# Minibinder variants against a Stage 0 sporulation protein A homolog

The target is a bacterial Stage 0 sporulation protein A homolog.

Target sequence: MKNNEEKKSTIRVLLADDHAVVRAGIRQFLERAGDIQVIGEASDGEMAVEMIERMAPDVAVLDIQMPKATGIEVSRVIRAHRWPIGVLILTSYDDDPYISAVLKTGANGYVLKTASPDEIIHAVRDVYQGKSVLDTEILPKVMAQIANPNPAPFYESLTDREIEILSLVARGLTNKVVGIKLKISDRTVQGHIARIFEKLQAASRTEAVMRGVSLGLIQLPEETLDHAITFEI

Starting binder sequence: MEELRREYEEEVRQYHEQYARYQAEILREHEAKPDPNSPAALRRYRRLLKIIGNMHEFQIREAKEDYEEEYERRLREMEENQ

Predicted starting complex, target first:
Amino acid sequence: MKNNEEKKSTIRVLLADDHAVVRAGIRQFLERAGDIQVIGEASDGEMAVEMIERMAPDVAVLDIQMPKATGIEVSRVIRAHRWPIGVLILTSYDDDPYISAVLKTGANGYVLKTASPDEIIHAVRDVYQGKSVLDTEILPKVMAQIANPNPAPFYESLTDREIEILSLVARGLTNKVVGIKLKISDRTVQGHIARIFEKLQAASRTEAVMRGVSLGLIQLPEETLDHAITFEI
Amino acid sequence: MEELRREYEEEVRQYHEQYARYQAEILREHEAKPDPNSPAALRRYRRLLKIIGNMHEFQIREAKEDYEEEYERRLREMEENQ
Repeated sequence: MKNNEEKKSTIRVLLADDHAVVRAGIRQFLERAGDIQVIGEASDGEMAVEMIERMAPDVAVLDIQMPKATGIEVSRVIRAHRWPIGVLILTSYDDDPYISAVLKTGANGYVLKTASPDEIIHAVRDVYQGKSVLDTEILPKVMAQIANPNPAPFYESLTDREIEILSLVARGLTNKVVGIKLKISDRTVQGHIARIFEKLQAASRTEAVMRGVSLGLIQLPEETLDHAITFEI
Repeated sequence: MEELRREYEEEVRQYHEQYARYQAEILREHEAKPDPNSPAALRRYRRLLKIIGNMHEFQIREAKEDYEEEYERRLREMEENQ
């Protein structure tokens, strides 16, 4: 059976992404590489951790924003257990505010999800070999953060709903009005806003809005003055 | 050689059909959102289209390269057999 060892040059990958179409497509071009096999797929971060522990892949290819546990959290678990698994993070944003925090988790590679299939295939191979991989569009941002003696704090990603709520808050709408627009209770809005403040490390409504703008998550509306006039204190 | 070309053309057609199915699925997900015109919803929609577009372009290119490589391989075999 020694001839089978010569065919074990195949890189065993666990692929985790919450979008079925994206996950299917990434699987297809990874497996066309000839030396890569996707041995498991996960639709959320908790499933990813369970499958990584059970299946012991060579490389974990992880989306950042997943239900139940982010790719950041999965990467942290891998390193805390000292599992000998290469970690490649696929990010959806080239200006992702979490780039420095992801690097601190000990992930081996960081590539845009919109990168070419060839770039993603090469990144898997490099991570398997123990190399570090940074997308050329990400590298300048990483180098700028390394040169900063007081690096930016880690900011947890906002969900699409949280971004939507923050956008409405930025327009000057009260929690009650936000609730009416989104067809949820004022208490539910308050819960989301508290979560937004926690994720943005903000102590005030104004600070959260300005941080959201600064991070490129939202835009201030041009008619902010008109909304202020509408809501008298 | 003609069979090889027909197999290639069928593979390319299947990739086009797959791409259309993925576009339709992504559109359905987008239209099901509470506010599909929100900036966040539109950003996600455009990003997903870019990702599947990149996948499709890759598949078409690889199918062509595989076809040309196999075509050349079979020509060499024919020349060796004279």

All structures and binding changes here are computed by a predictive model, not measured.

## 1. Tyr22Met

Methionine replaces Tyr22 in the binder's first helix. The parent sequence, here the starting binder, has no reliable placement on the target, so the tyrosine's contacts are unknown. Once Tyr22Met is in place, the binder is predicted to bind more loosely. The variant cannot be placed reliably either, leaving the decline unexplained, and the parent stays.

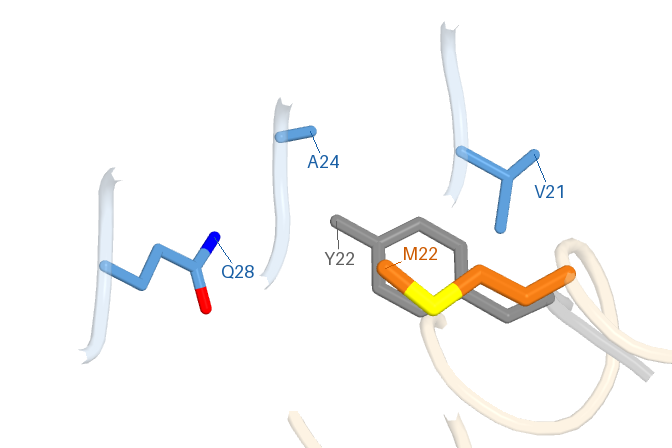
Tyr22Met near target Val21, Ala24 and Gln28, with the old side chain in gray, the new one in orange and target residues in blue. Dashes in these pictures mark polar contacts in a single prediction; only those that persist from model to model count as bonds in the text.

## 2. Glu29Pro and Ile51Val

This variant changes Glu29 in the binder's first helix and Ile51 in its second, neither with assignable contacts. Where both substitutions are made, predicted affinity slips, and neither is kept. The pose remains uncertain. Proline may disturb the helix, but its effect cannot be separated from the valine's.

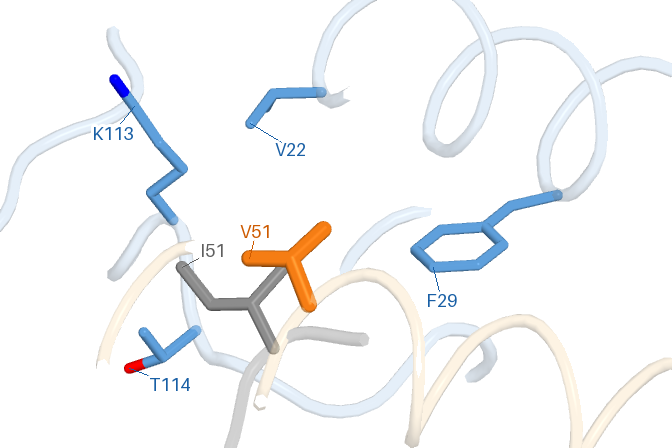
Ile51Val with target Val22, Phe29, Lys113 and Thr114.

## 3. Asp66Pro

Proline replaces Asp66 in the binder's second helix, whose contacts are also unresolved. Within the binder, Asp66Pro decreases the expected affinity and is set aside. No dependable pose emerges, though proline lacks the backbone NH used in helical hydrogen bonds and may weaken the fold.

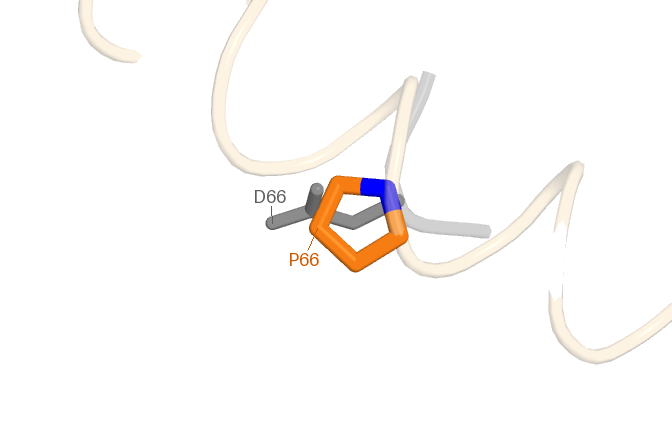
Asp66Pro, with the old binder laid onto the new pose and no target residue close enough to draw.

## 4. Arg47Thr

Arg47, in the binder's second helix and without known partners, becomes a small, neutral threonine. On a quick pass, Arg47Thr seems to help predicted binding, and it enters the parent sequence. The binder now has a defined placement, with Thr47 just grazing target Thr114. So faint a contact explains little; removing a long, positive side chain may matter more.

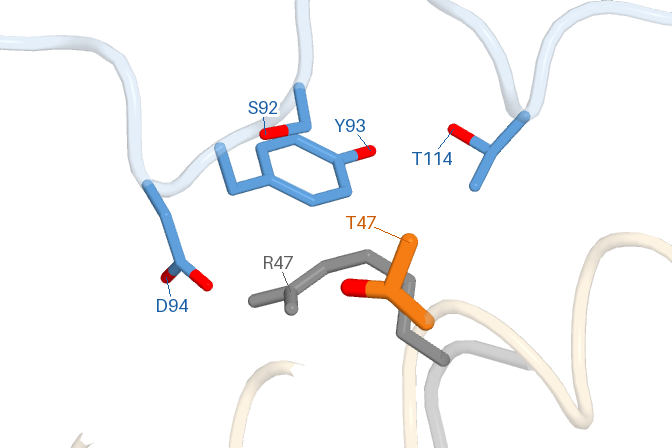
Arg47Thr with target Ser92, Tyr93, Asp94 and Thr114.

## 5. Gln59Asn

Gln59, in the binder's second helix, hydrogen-bonds to target Gln28. Asparagine offers the same amide on a side chain one carbon shorter. The call on Gln59Asn is far better predicted binding, and it is carried forward.

Asn59 keeps the bond to target Gln28, while target Arg32 changes partners. It loses a salt bridge with binder Glu62 and gains one with binder Glu11, plus a hydrogen bond from binder Tyr15. The shorter amide may let the helices settle more favorably against this part of the target.

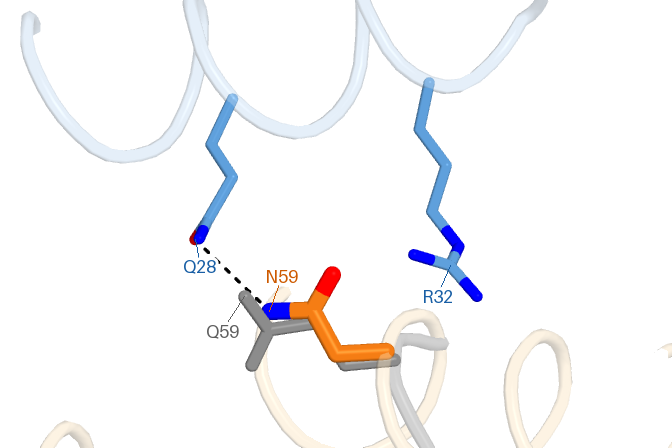
Gln59Asn with target Gln28 and Arg32, the old binder laid onto the new pose.

## 6. Asn54Glu

Glutamate replaces Asn54, which hydrogen-bonds from the binder's second helix to the backbone of Thr114 in a target loop. Once Asn54Glu is in place, the binder is predicted to bind far more loosely, so asparagine stays. The variant has no trustworthy pose. A longer, negative side chain that cannot donate a hydrogen bond is probably a poor match for this backbone.

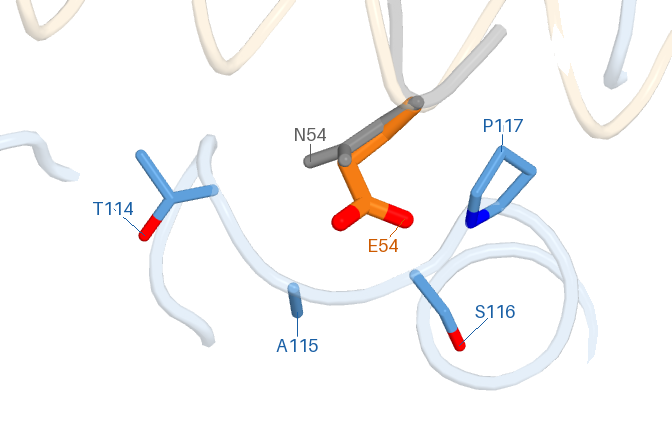
Asn54Glu with target Thr114, Ala115, Ser116 and Pro117.

## 7. Arg44His

Histidine replaces Arg44, a residue of the binder's second helix that only brushes target His19. Where Arg44His is made, modelled affinity is roughly preserved, and the parent sequence is unchanged. Histidine makes the same marginal contact, suggesting that neither side chain contributes much.

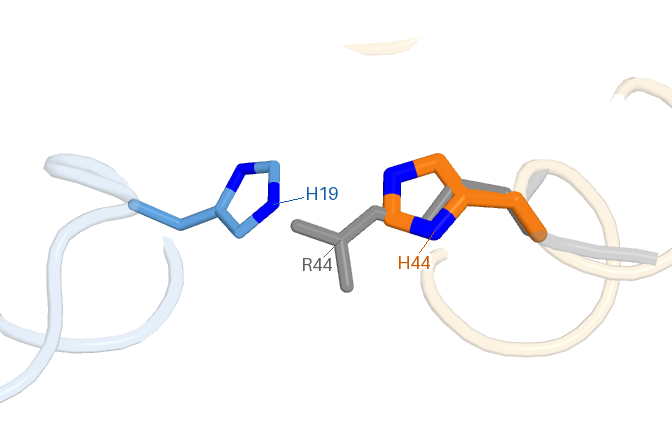
Arg44His with target His19.

## 8. Ile51Tyr

Binder Ile51 rests against target Val22, Lys113 and Thr114, between a helix and a loop. Within the binder, Ile51Tyr sharply decreases predicted affinity and is not kept. The complex is no longer modelled with confidence. The space probably cannot accommodate a large ring with a polar tip.

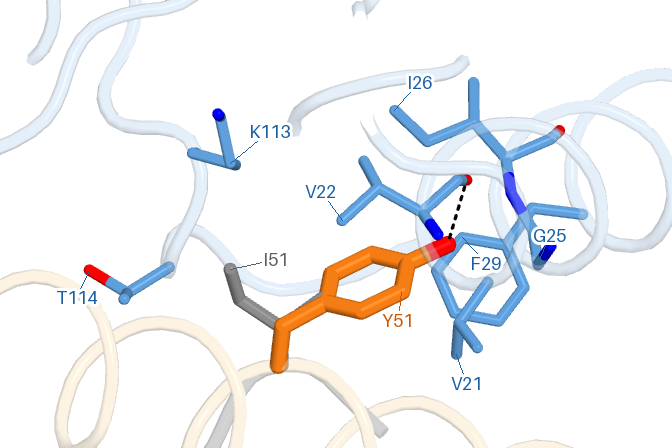
Ile51Tyr with target Val21, Val22, Gly25, Ile26, Phe29, Lys113 and Thr114.

## 9. Ile51Val

Valine, now tried alone, trims one carbon from binder Ile51 where it meets target Val22, Lys113 and Thr114. On a quick pass, Ile51Val seems to hurt predicted binding badly, and isoleucine remains. Valine reaches the same partners, but binder Asn59 loses its hydrogen bond to target Gln28. With both a larger and a smaller residue faring poorly, the site appears to need a close fit, and underfilling it may shift the helix.

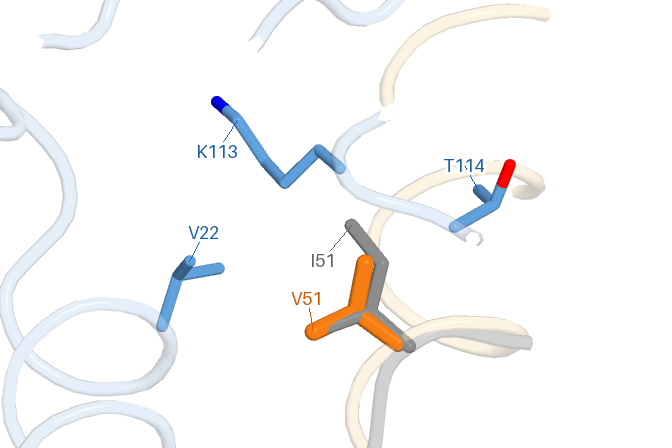
Ile51Val with target Val22, Lys113 and Thr114.

## 10. Phe58Asn

Asparagine replaces Phe58, whose ring extends from the binder's second helix onto target Phe29, Arg32, Pro117, Asp118 and Ile121. The call on Phe58Asn is far worse predicted binding, so the parent stands. The binder's placement becomes uncertain. A small amide probably cannot cover the nonpolar patch formed by target Phe29, Pro117 and Ile121.

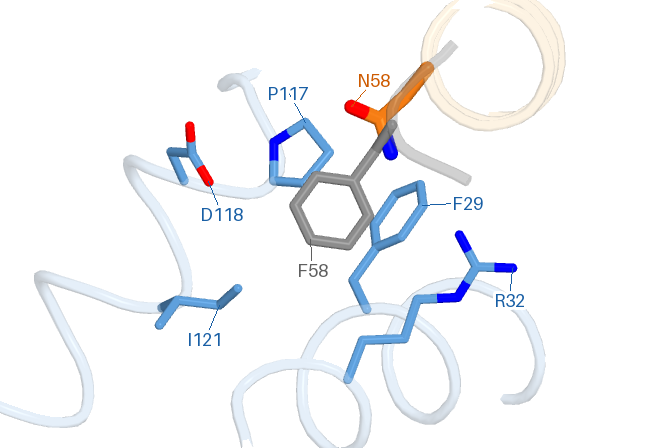
Phe58Asn with target Phe29, Arg32, Pro117, Asp118 and Ile121.

## 11. Asn54Tyr and Glu62Ser

Both substitutions fall in the second helix. Binder Asn54 bonds to the backbone of target Thr114, while binder Glu62 lies against target Arg32, near the like charge of target Asp118. Once Asn54Tyr and Glu62Ser are in place, the binder is predicted to bind far more loosely, and both are dropped.

No reliable pose remains. Losing the backbone hydrogen bond would fit the Asn54Glu result, but the serine may also contribute.

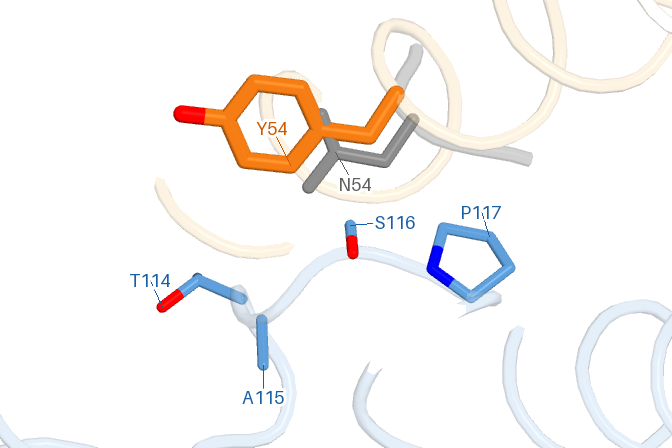
Asn54Tyr with target Thr114, Ala115, Ser116 and Pro117, the variant laid onto the earlier design's pose.

## 12. Leu48Gln

Glutamine replaces Leu48, which leans on target His19 from the binder's second helix. Where Leu48Gln is made, computed affinity slips, so leucine is retained. Glutamine only skims target His19 and Val22, and the bond from binder Asn59 to target Gln28 disappears. Nonpolar packing here may help hold the helix in position.

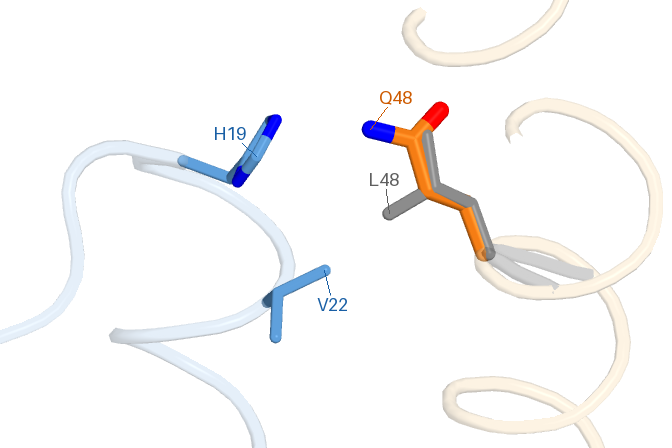
Leu48Gln with target His19 and Val22, the old binder laid onto the new pose.

## 13. Ala24Glu

Ala24, in the binder's first helix, has no consistent contact with the target. Within the binder, Ala24Glu does not appreciably alter predicted affinity, and the parent keeps alanine. Glutamate finds no steady partner either, so its charge probably sits in solvent.

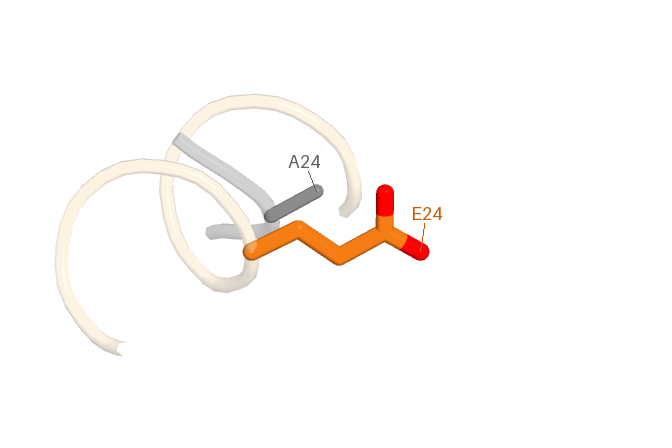
Ala24Glu, with no target residue close enough to draw.

## 14. Glu25Leu

Leucine replaces Glu25, which lies against target Val21 from the binder's first helix. On a quick pass, Glu25Leu seems neutral for predicted binding and is not carried forward. Leucine meets the same valine, suggesting that glutamate's carbon stem already supplies the packing needed.

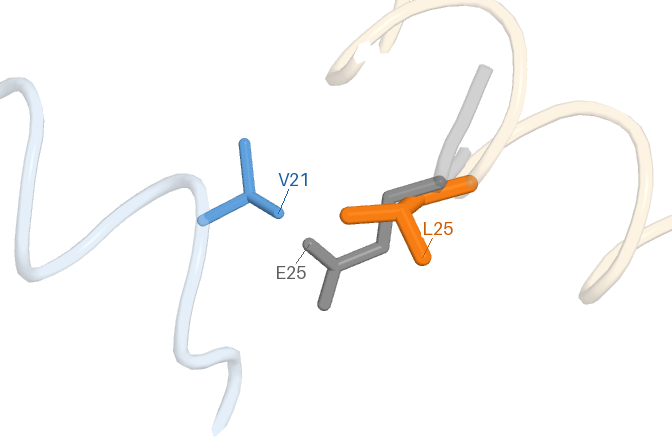
Glu25Leu with target Val21.

## 15. Tyr22Trp

Binder Tyr22, which touches target Val21 in the current parent, becomes the larger tryptophan. The call on Tyr22Trp is better predicted binding, and it joins the parent sequence. Trp22 covers target Gly25 as well as Val21. Having no side chain, glycine leaves a shallow hollow on the target helix that the broad indole ring plausibly fills.

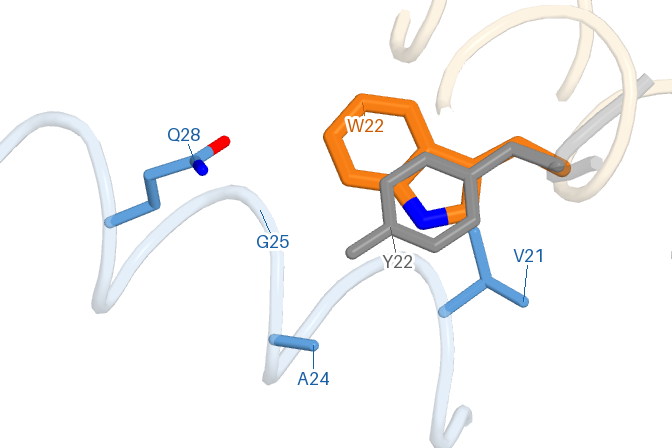
Tyr22Trp with target Val21, Ala24, Gly25 and Gln28.

## 16. Tyr15Phe and Phe58Tyr

One ring loses a hydroxyl and another gains one. Tyr15, in the binder's first helix, hydrogen-bonds to target Arg32, and binder Phe58 sits on target Phe29, Pro117, Asp118 and Ile121. Once Tyr15Phe and Phe58Tyr are in place, the binder is predicted to bind more tightly, and both are kept.

Phe15 gives up the hydrogen bond and only grazes target Gln28 and Arg32, while Tyr58 retains the phenylalanine's partners. Elsewhere, binder Thr47 settles against target Tyr93, and binder Arg44 is no longer close to the like charge of target Lys113. A small repositioning may explain the gain, which cannot be assigned to either substitution alone.

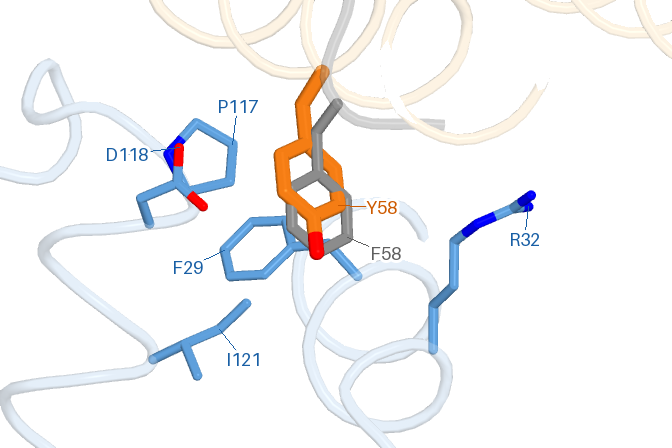
Phe58Tyr with target Phe29, Arg32, Pro117, Asp118 and Ile121.

## The design and its interface

Variant 16 ranks best overall, with a confidently modelled interface and far better predicted binding than the start. It carries Tyr15Phe, Tyr22Trp, Arg47Thr, Phe58Tyr and Gln59Asn.

Final binder sequence: MEELRREYEEEVRQFHEQYARWQAEILREHEAKPDPNSPAALRRYRTLLKIIGNMHEYNIREAKEDYEEEYERRLREMEENQ

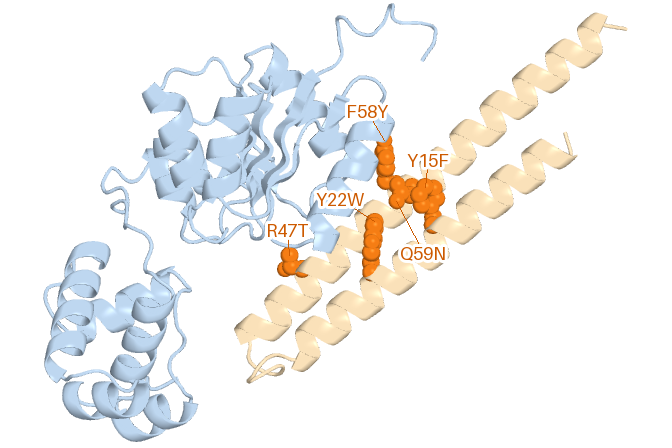
The whole final complex, with the target in pale blue, the binder in pale orange and side chains that differ from the start as orange spheres.

## What this target wants

The predictions favor a closely fitted, largely nonpolar face on the binder's second helix. Binder Leu48 meets target His19, isoleucine at 51 fits against target Val22, Lys113 and Thr114, and phenylalanine or tyrosine at 58 covers target Phe29, Pro117 and Ile121. Binder Met55, which is not varied, lies between them on target Val22, Gly25, Ile26 and Phe29.

Beside this face, short amides are favored: binder Asn54 for the backbone of target Thr114, and binder Asn59 for target Gln28. Threonine is preferred to arginine at binder position 47, and tryptophan at 22 suits target Val21 and Gly25. The model also shows salt bridges from binder Glu11 and Asp66 to target Arg32 and from binder Arg61 to target Asp118, though no variant isolates their value.

Binder positions 24, 25 and 44 tolerate the substitutions tried. The predictions argue against resizing Ile51, lengthening Asn54, replacing the packing residues at 48 or 58 with amides and, more tentatively, putting proline in the helices.